Engineering a nanobody against a bacterial Uma2 family endonuclease

The target is a bacterial Uma2 family endonuclease, or possibly one domain of it: MTQLIRLLDPFVRGHGLGEIFPGPIDILFGEGDYLEPDLVFVSAGDAHLVTDRGVEGPPDLIVEIVSPSTAARDRGLKRDRYRLFGVPEYWVVDPHASSVEVWHFADGADACQAFASEETLQWRPRPDGPALAIDVAELVGGR

The starting nanobody is: QVQLQESGGGLVQPGGSLRLSCAASGTTVSESAMGWYRQAPGKERELVASINPIGFIKYAESVEGRFTISRDNVKNTLYLQMNSLKPEDTAMYYCRDKRTDSWGQGTQVTVSS

Modelled complex:
């Protein structure tokens, strides 16, 4: 968690892109449905979603940091729920496997790009905006 | 290649009604968080209404009870029914597909006596 905030927060703040919220945070999808992801990003254009109850609608990015006991659920059931609630981008950070899996749901429901610890992840919160190059080894907790 | 085309704006007197349409191509409205936003001169763009893929709807407090968002999945079109219009509803109204971060070009709504 700390490394994820350290890598993302300066970039989003420095470019006025939005806000990073670490967990615990409730994402409210309606009628009592909610999820508690490890980290979310809400773009500046969607700042109205952020209330004293949590995030009241789909954030632009959801990140789950998995453990061996949660990994299948985060890659399966939770991923499908985030997609159906309208979240455009989803990351599964696996410190045990030293990997990050990225879903951009606009590219298809099963569209996933996996990154190993030696690779660089490019994150572009807006299609026409700046990108952040992230060293995956730093993201998954490597020093 | 996502295209969102708004229509249905115009000039209307206070208390009147308008129905906005957003015809979509290159995206499927039922698979995205879709929304209507508005921007009045000198103000920031604000959410008016949104609907997510499972049908959860959210309204801005200022329009709740007066506006109704809906979609027609066969026509791939998003709607905004606006009733009991007030001068403060005057703005450019935009359709948005959050999944692709795509915006329409907008349709003007003007409420004046």
């Amino acid at each position: 968690m700390t490394q994820l905030i350290r890598l993302l927060d300066p970039f989003v703040r420095g470019h006025g892109l939005g806000e990073i919220f670490p967990g615990p945070i409730d994402i409210l999808f309606g009628e009592g449905d909610y999820l508690e992801p490890d980290l979310v990003f809400v773009s500046a254009g969607d700042a109205h979603l952020v209330t004293d109850r949590g995030v009241e609608g789909p954030p632009d990015l959801i990140v789950e940091i998995v453990s061996p006991s949660t990994a299948a659920r985060d890659r399966g059931l939770k991923r499908d729920r985030y997609r159906l609630f309208g979240v455009p981008e989803y990351w599964v950070v696996d410190p045990h496997a030293s990997s990050v899996e990225v879903w951009h749901f606009a590219d298809g429901a099963d569209a996933c790009q996996a990154f190993a610890s030696e690779e660089t992840l490019q994150w572009r919160p807006r299609p026409d905006g700046p990108a952040l190059a992230i060293d995956v080894a730093e993201l998954v907790g490597g020093r | 290649q996502v295209q969102l085309q708004e229509s249905g704006g115009g000039l209307v007197q206070p208390g009147g009604s308008l129905r906005l349409s957003c015809a979509a191509s290159g995206t499927t409205v039922s698979e995205s968080a879709m929304g209507w936003y508005r921007q009045a001169p000198g103000k920031e763009r604000e959410l008016v209404a949104s609907i997510n893929p499972i049908g959860f709807i959210k309204y801005a407090e200022s329009v709740e009870g007066r506006f109704t968002i809906s979609r027609d999945n066969v026509k791939n079109t998003l709607y905004l029914q606006m009733n009991s219009l007030k001068p403060e509803d005057t703005a450019m109204y935009y359709c948005r597909d959050k999944r692709t971060d795509s915006w329409g070009q907008g349709t003007q709504v003007t409420v004046s006596s």

On the target, the site combines acidic residues (Asp46, Glu56, Asp60) with nonpolar surface (Phe29, Leu84, Phe85, Phe105 and several prolines). The nanobody's CDR2 lies against Phe29, Leu84 and Phe85, while its CDR3 reaches from Asp46 to Pro127. Both chains are numbered sequentially, without an antibody numbering scheme. All structures and binding effects described here are computed, not measured. Each variant is compared with the parent sequence, the best design up to that point.

The mutation R96K, in CDR3, is predicted to diminish binding. Arg96 forms a salt bridge with the target's Asp46, whereas the lysine variant cannot be placed reliably. Lysine keeps the charge, so arginine's reach or its broad guanidinium group may matter.

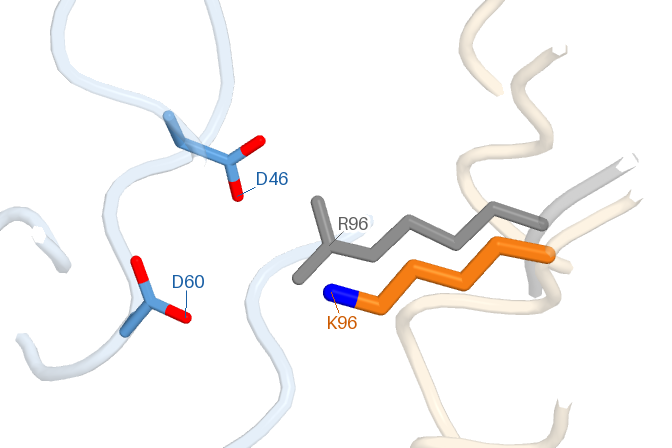
R96K near target Asp46 and Asp60, with the old side chain in gray, the new one in orange and target residues in blue. Here and below, any dashes link polar atoms that lie close in one sampled model; only those that persist from model to model count as bonds in the text.

With F56L, in CDR2, the modelled interaction gets weaker. Phe56 rests against the target's Phe29 and Gly30. The leucine variant's pose is uncertain, but a smaller, branched side chain plausibly covers this surface less well than a ring.

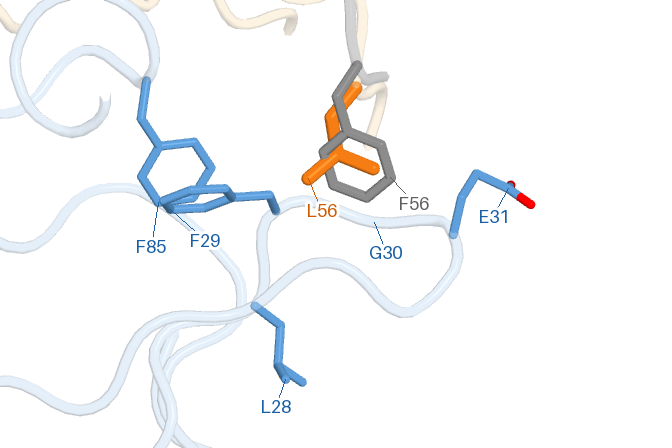
F56L beside target Phe29, Gly30 and Phe85.

A33D, in CDR1, comes out behind in the prediction and yields no dependable complex. Ala33 only grazes the target's Pro58 and Gly86, neither of which offers a charged partner for aspartate.

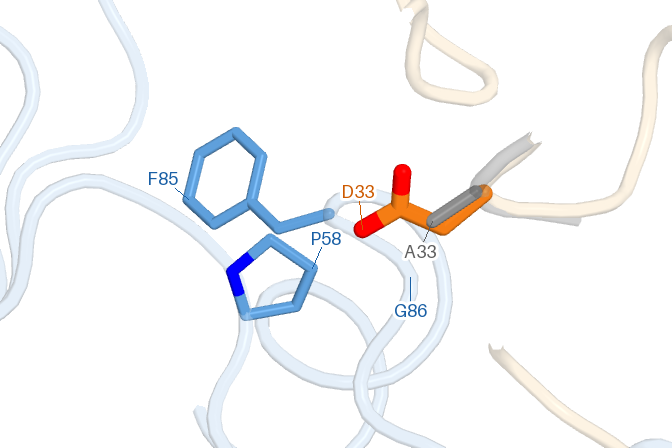
A33D, overlaid on the parent's pose, near target Pro58, Phe85 and Gly86.

R99G is predicted to diminish binding, and its placement is doubtful. Arg99 of CDR3 lies against the target's Phe105 and Ala106. Glycine removes the side chain and may also loosen the loop.

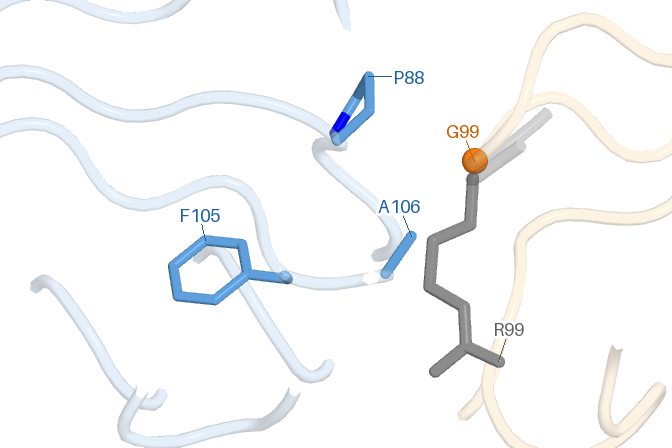
R99G with target Pro88, Phe105 and Ala106.

D101Y, also in CDR3, is predicted to boost binding. Asp101 touches the target's Pro127; tyrosine keeps that contact and reaches Pro88, which the nanobody's Lys98 now meets too. Aromatic rings stack well against prolines, a likely source of the gain. D101Y enters the parent sequence.

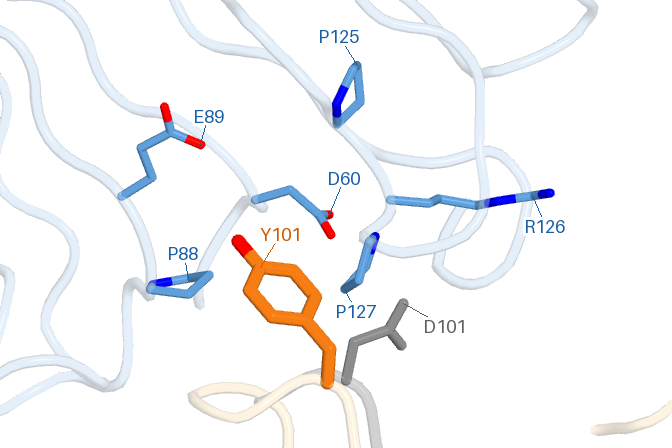
D101Y among target Pro88, Pro125, Arg126 and Pro127.

Y101V falls far behind in the prediction, with no trustworthy pose. Valine is nonpolar but probably too short to span the target's Pro88 and Pro127 as tyrosine does.

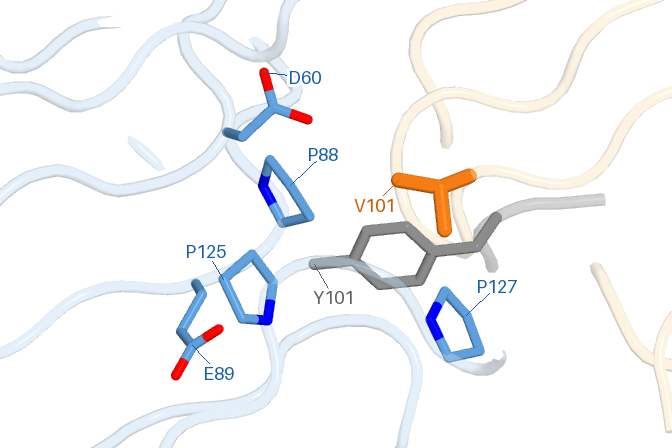
Y101V near target Pro88 and Pro127.

R96V makes the modelled interaction much weaker and leaves the binding arrangement unresolved. Valine cannot form a salt bridge with the target's Asp46. Together with the lysine result, this suggests a need for both arginine's charge and its shape.

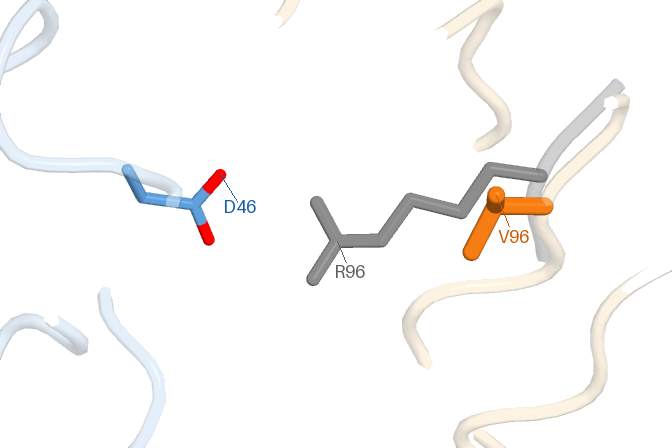
R96V opposite target Asp46.

T100D is predicted to diminish binding sharply. Thr100 of CDR3 makes only a glancing contact with the target's Ala106, and the variant has no reliable pose, so the contacts do not explain a loss this large.

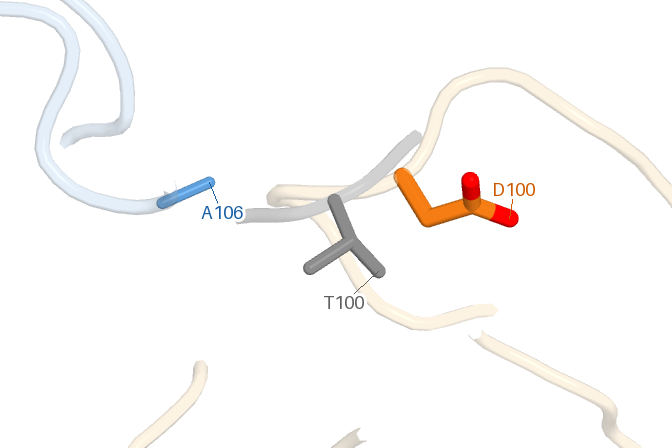
T100D next to target Ala106.

P53A, in CDR2, comes out behind in the prediction. Pro53 sits against the target's Leu84, Phe85 and Gly86, while alanine retains only Leu84. Elsewhere, the nanobody's Asn52 gains a hydrogen bond to the backbone of target Phe29, its Arg99 trades Ala106 for Gly86, and its Thr100 meets Ala106. These shifts apparently do not make up for the proline ring.

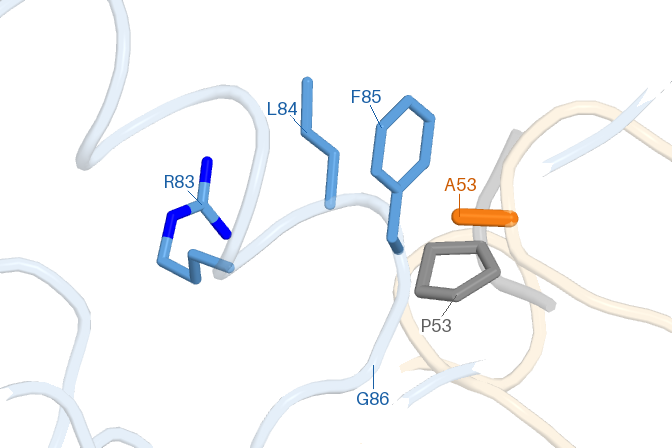
P53A against target Leu84, Phe85 and Gly86.

With F56Y, the modelled interaction gets stronger. In the current parent, Phe56 contacts the target's Phe29, Gly30 and Phe85. Tyrosine gives up Phe29 in this model but adds Glu31 and Asp33, forming a hydrogen bond with the latter. Unlike leucine, it preserves the ring, and its hydroxyl seems to suit the acidic edge of the patch. F56Y is carried forward.

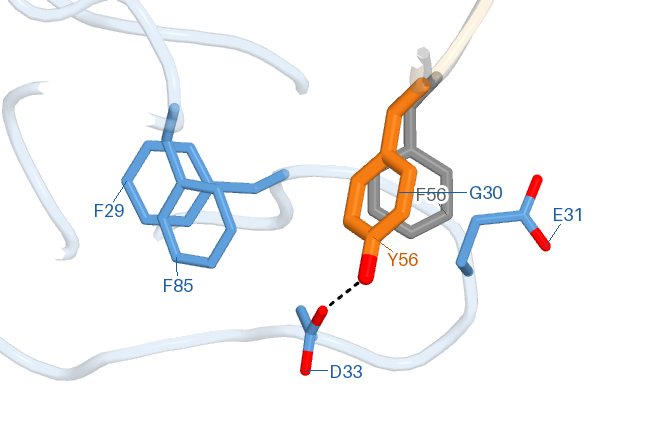
F56Y with target Phe29, Gly30, Glu31, Asp33 and Phe85.

Y101L is predicted to diminish binding greatly, and its pose cannot be trusted. Leucine is larger than valine yet also fails to replace tyrosine against the target's Pro88 and Pro127, suggesting that hydrophobicity alone is insufficient.

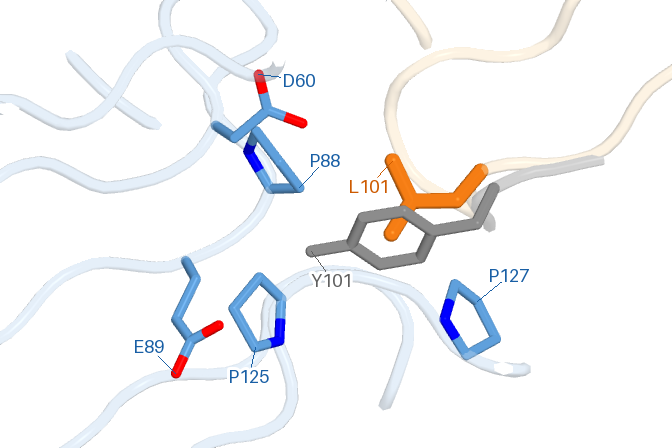
Y101L near target Pro88 and Pro127.

Y101S comes out far behind in the prediction. Serine still touches the target's Pro127 but misses Pro88, so a hydroxyl without the ring appears inadequate. CDR2 also loses contacts: Asn52 leaves the target's Phe85, and Ile54 loses its backbone hydrogen bond to Leu84.

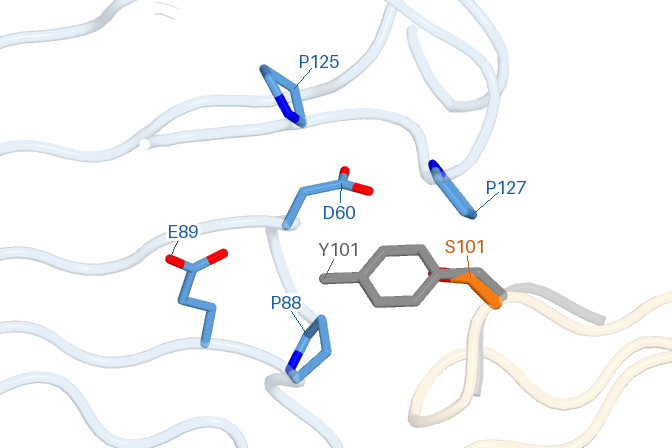
Y101S with target Pro88 and Pro127.

N52V, in CDR2, is predicted to boost binding. Asn52 contacts the target's Phe85, and valine meets both Phe85 and Pro58. A compact hydrocarbon side chain probably suits these nonpolar neighbours better than an amide does. The parent sequence now includes N52V.

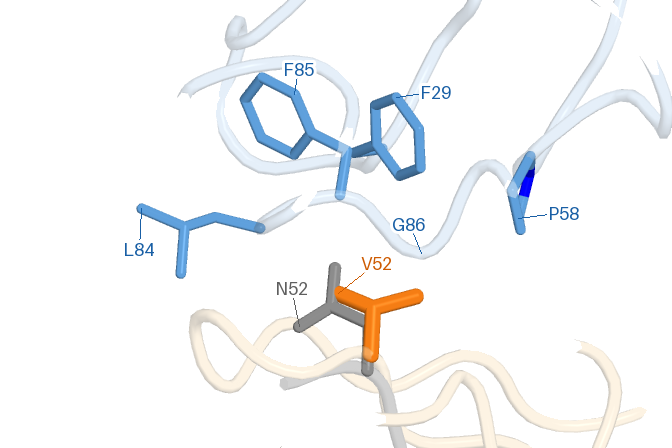
N52V beside target Pro58 and Phe85.

K98H leaves the modelled interaction much weaker. Lys98 of CDR3 forms salt bridges with the target's Asp46 and Asp60. Histidine keeps lysine's hydrogen bond to the Pro58 backbone and its contacts with Pro58, Asp60 and Pro88, but the salt bridges vanish. Histidine is shorter and mostly neutral, so lost charge pairing is the likely cause. New contacts from the nanobody's Tyr56 to target Glu31, and from its Lys58 to the backbone of target Glu56, do not compensate.

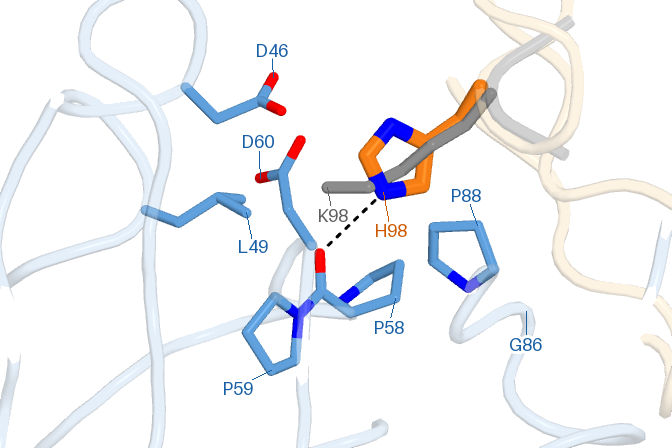
K98H among target Asp46, Pro58, Asp60 and Pro88.

Y101D, a return to the starting residue, is predicted to diminish binding substantially. Aspartate keeps the contact with the target's Pro127 and even forms a salt bridge with Arg126. However, it misses Pro88, and the nanobody's Arg99 loses a hydrogen bond to the backbone of target Phe105. Ring contact seems to be worth more here than an ion pair.

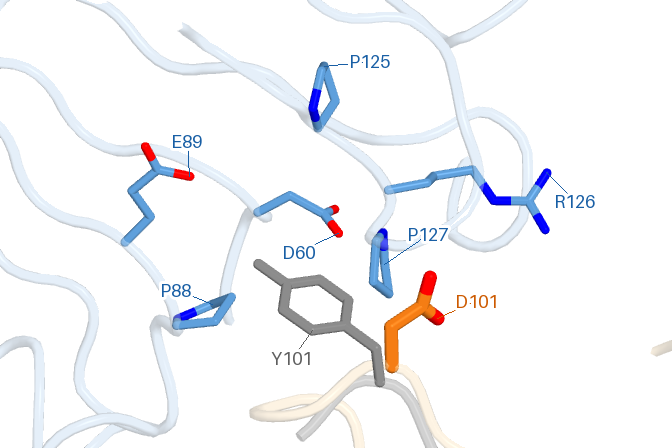
Y101D with target Pro88, Arg126 and Pro127.

P53A, now made in the updated parent, comes out far behind in the prediction. Proline touches the target's Leu84 and Gly86; alanine loses Gly86 but gains a backbone hydrogen bond to Leu84. The neighbouring Ile54 loses both its own backbone bond and its packing with Leu84, and the nanobody's Thr100 replaces Arg99 against target Ala106. Proline may therefore hold CDR2 in shape as well as supply surface.

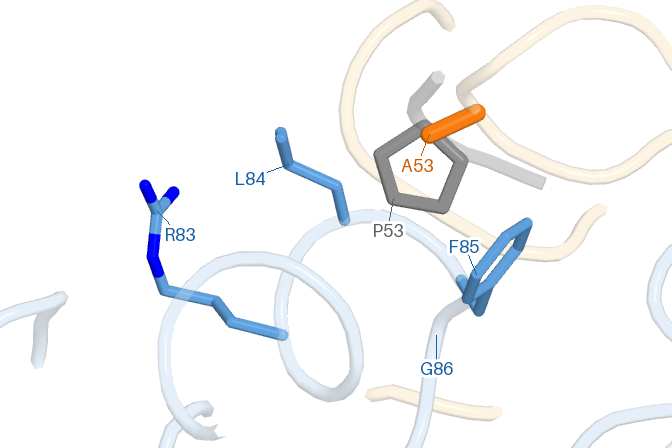
P53A near target Leu84, Phe85 and Gly86.

With I54F, in CDR2, the modelled interaction gets weaker. Phenylalanine preserves isoleucine's contacts with the target's Leu84 and Phe85, including the backbone hydrogen bond, and adds Phe29. Meanwhile the nanobody's Tyr56 loses its hydrogen bond to target Asp33 and its packing with Asp33 and Phe85. The bulkier residue may crowd that tyrosine out of position.

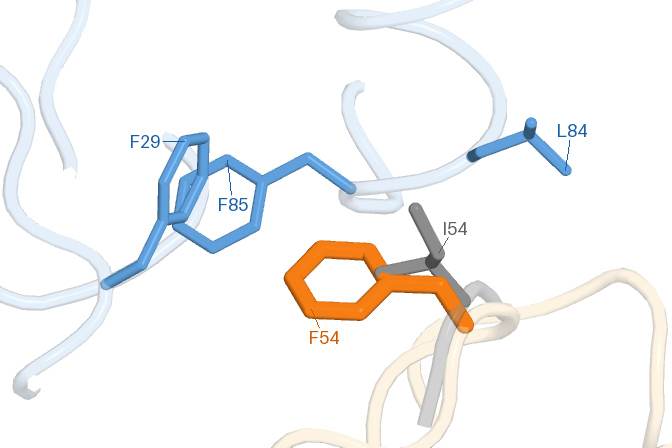
I54F against target Phe29, Leu84 and Phe85.

The best design overall is N52V/F56Y/D101Y. It comes out far ahead of the starting nanobody in the prediction, and its interface is modelled with confidence.

Its sequence is: QVQLQESGGGLVQPGGSLRLSCAASGTTVSESAMGWYRQAPGKERELVASIVPIGYIKYAESVEGRFTISRDNVKNTLYLQMNSLKPEDTAMYYCRDKRTYSWGQGTQVTVSS

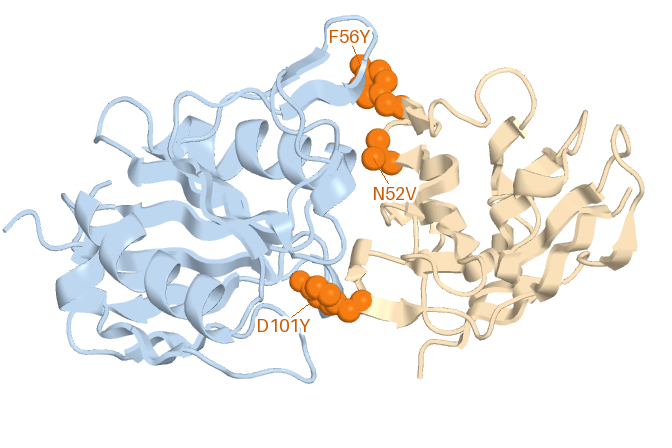
The final complex, with the target in pale blue, the nanobody in pale orange and the N52V/F56Y/D101Y side chains as orange spheres.

The predictions favor a binder that supplies positive charge to the target's acidic centre and well-fitted nonpolar surface around it. In CDR3, this means arginine at position 96 for target Asp46, lysine at 98 for Asp46 and Asp60, arginine at 99 along Phe105 and Ala106, and tyrosine at 101 across Pro88 and Pro127. In CDR2, the patch around target Leu84 and Phe85 is best served by a small hydrophobic residue at 52, proline at 53, isoleucine at 54, and tyrosine at 56 with its hydroxyl reaching Asp33. The nanobody's Tyr37 and Leu47 against target His48, and its Lys58 paired with target Glu56, also contribute contacts but were not varied.

The predictions disfavor aspartate at binder positions 33, 100 and 101, the loss of a ring at 53, 56 or 101, the loss of the side chain at 99, and extra bulk at 54. Even lysine for arginine at 96, or histidine for lysine at 98, is expected to cost binding.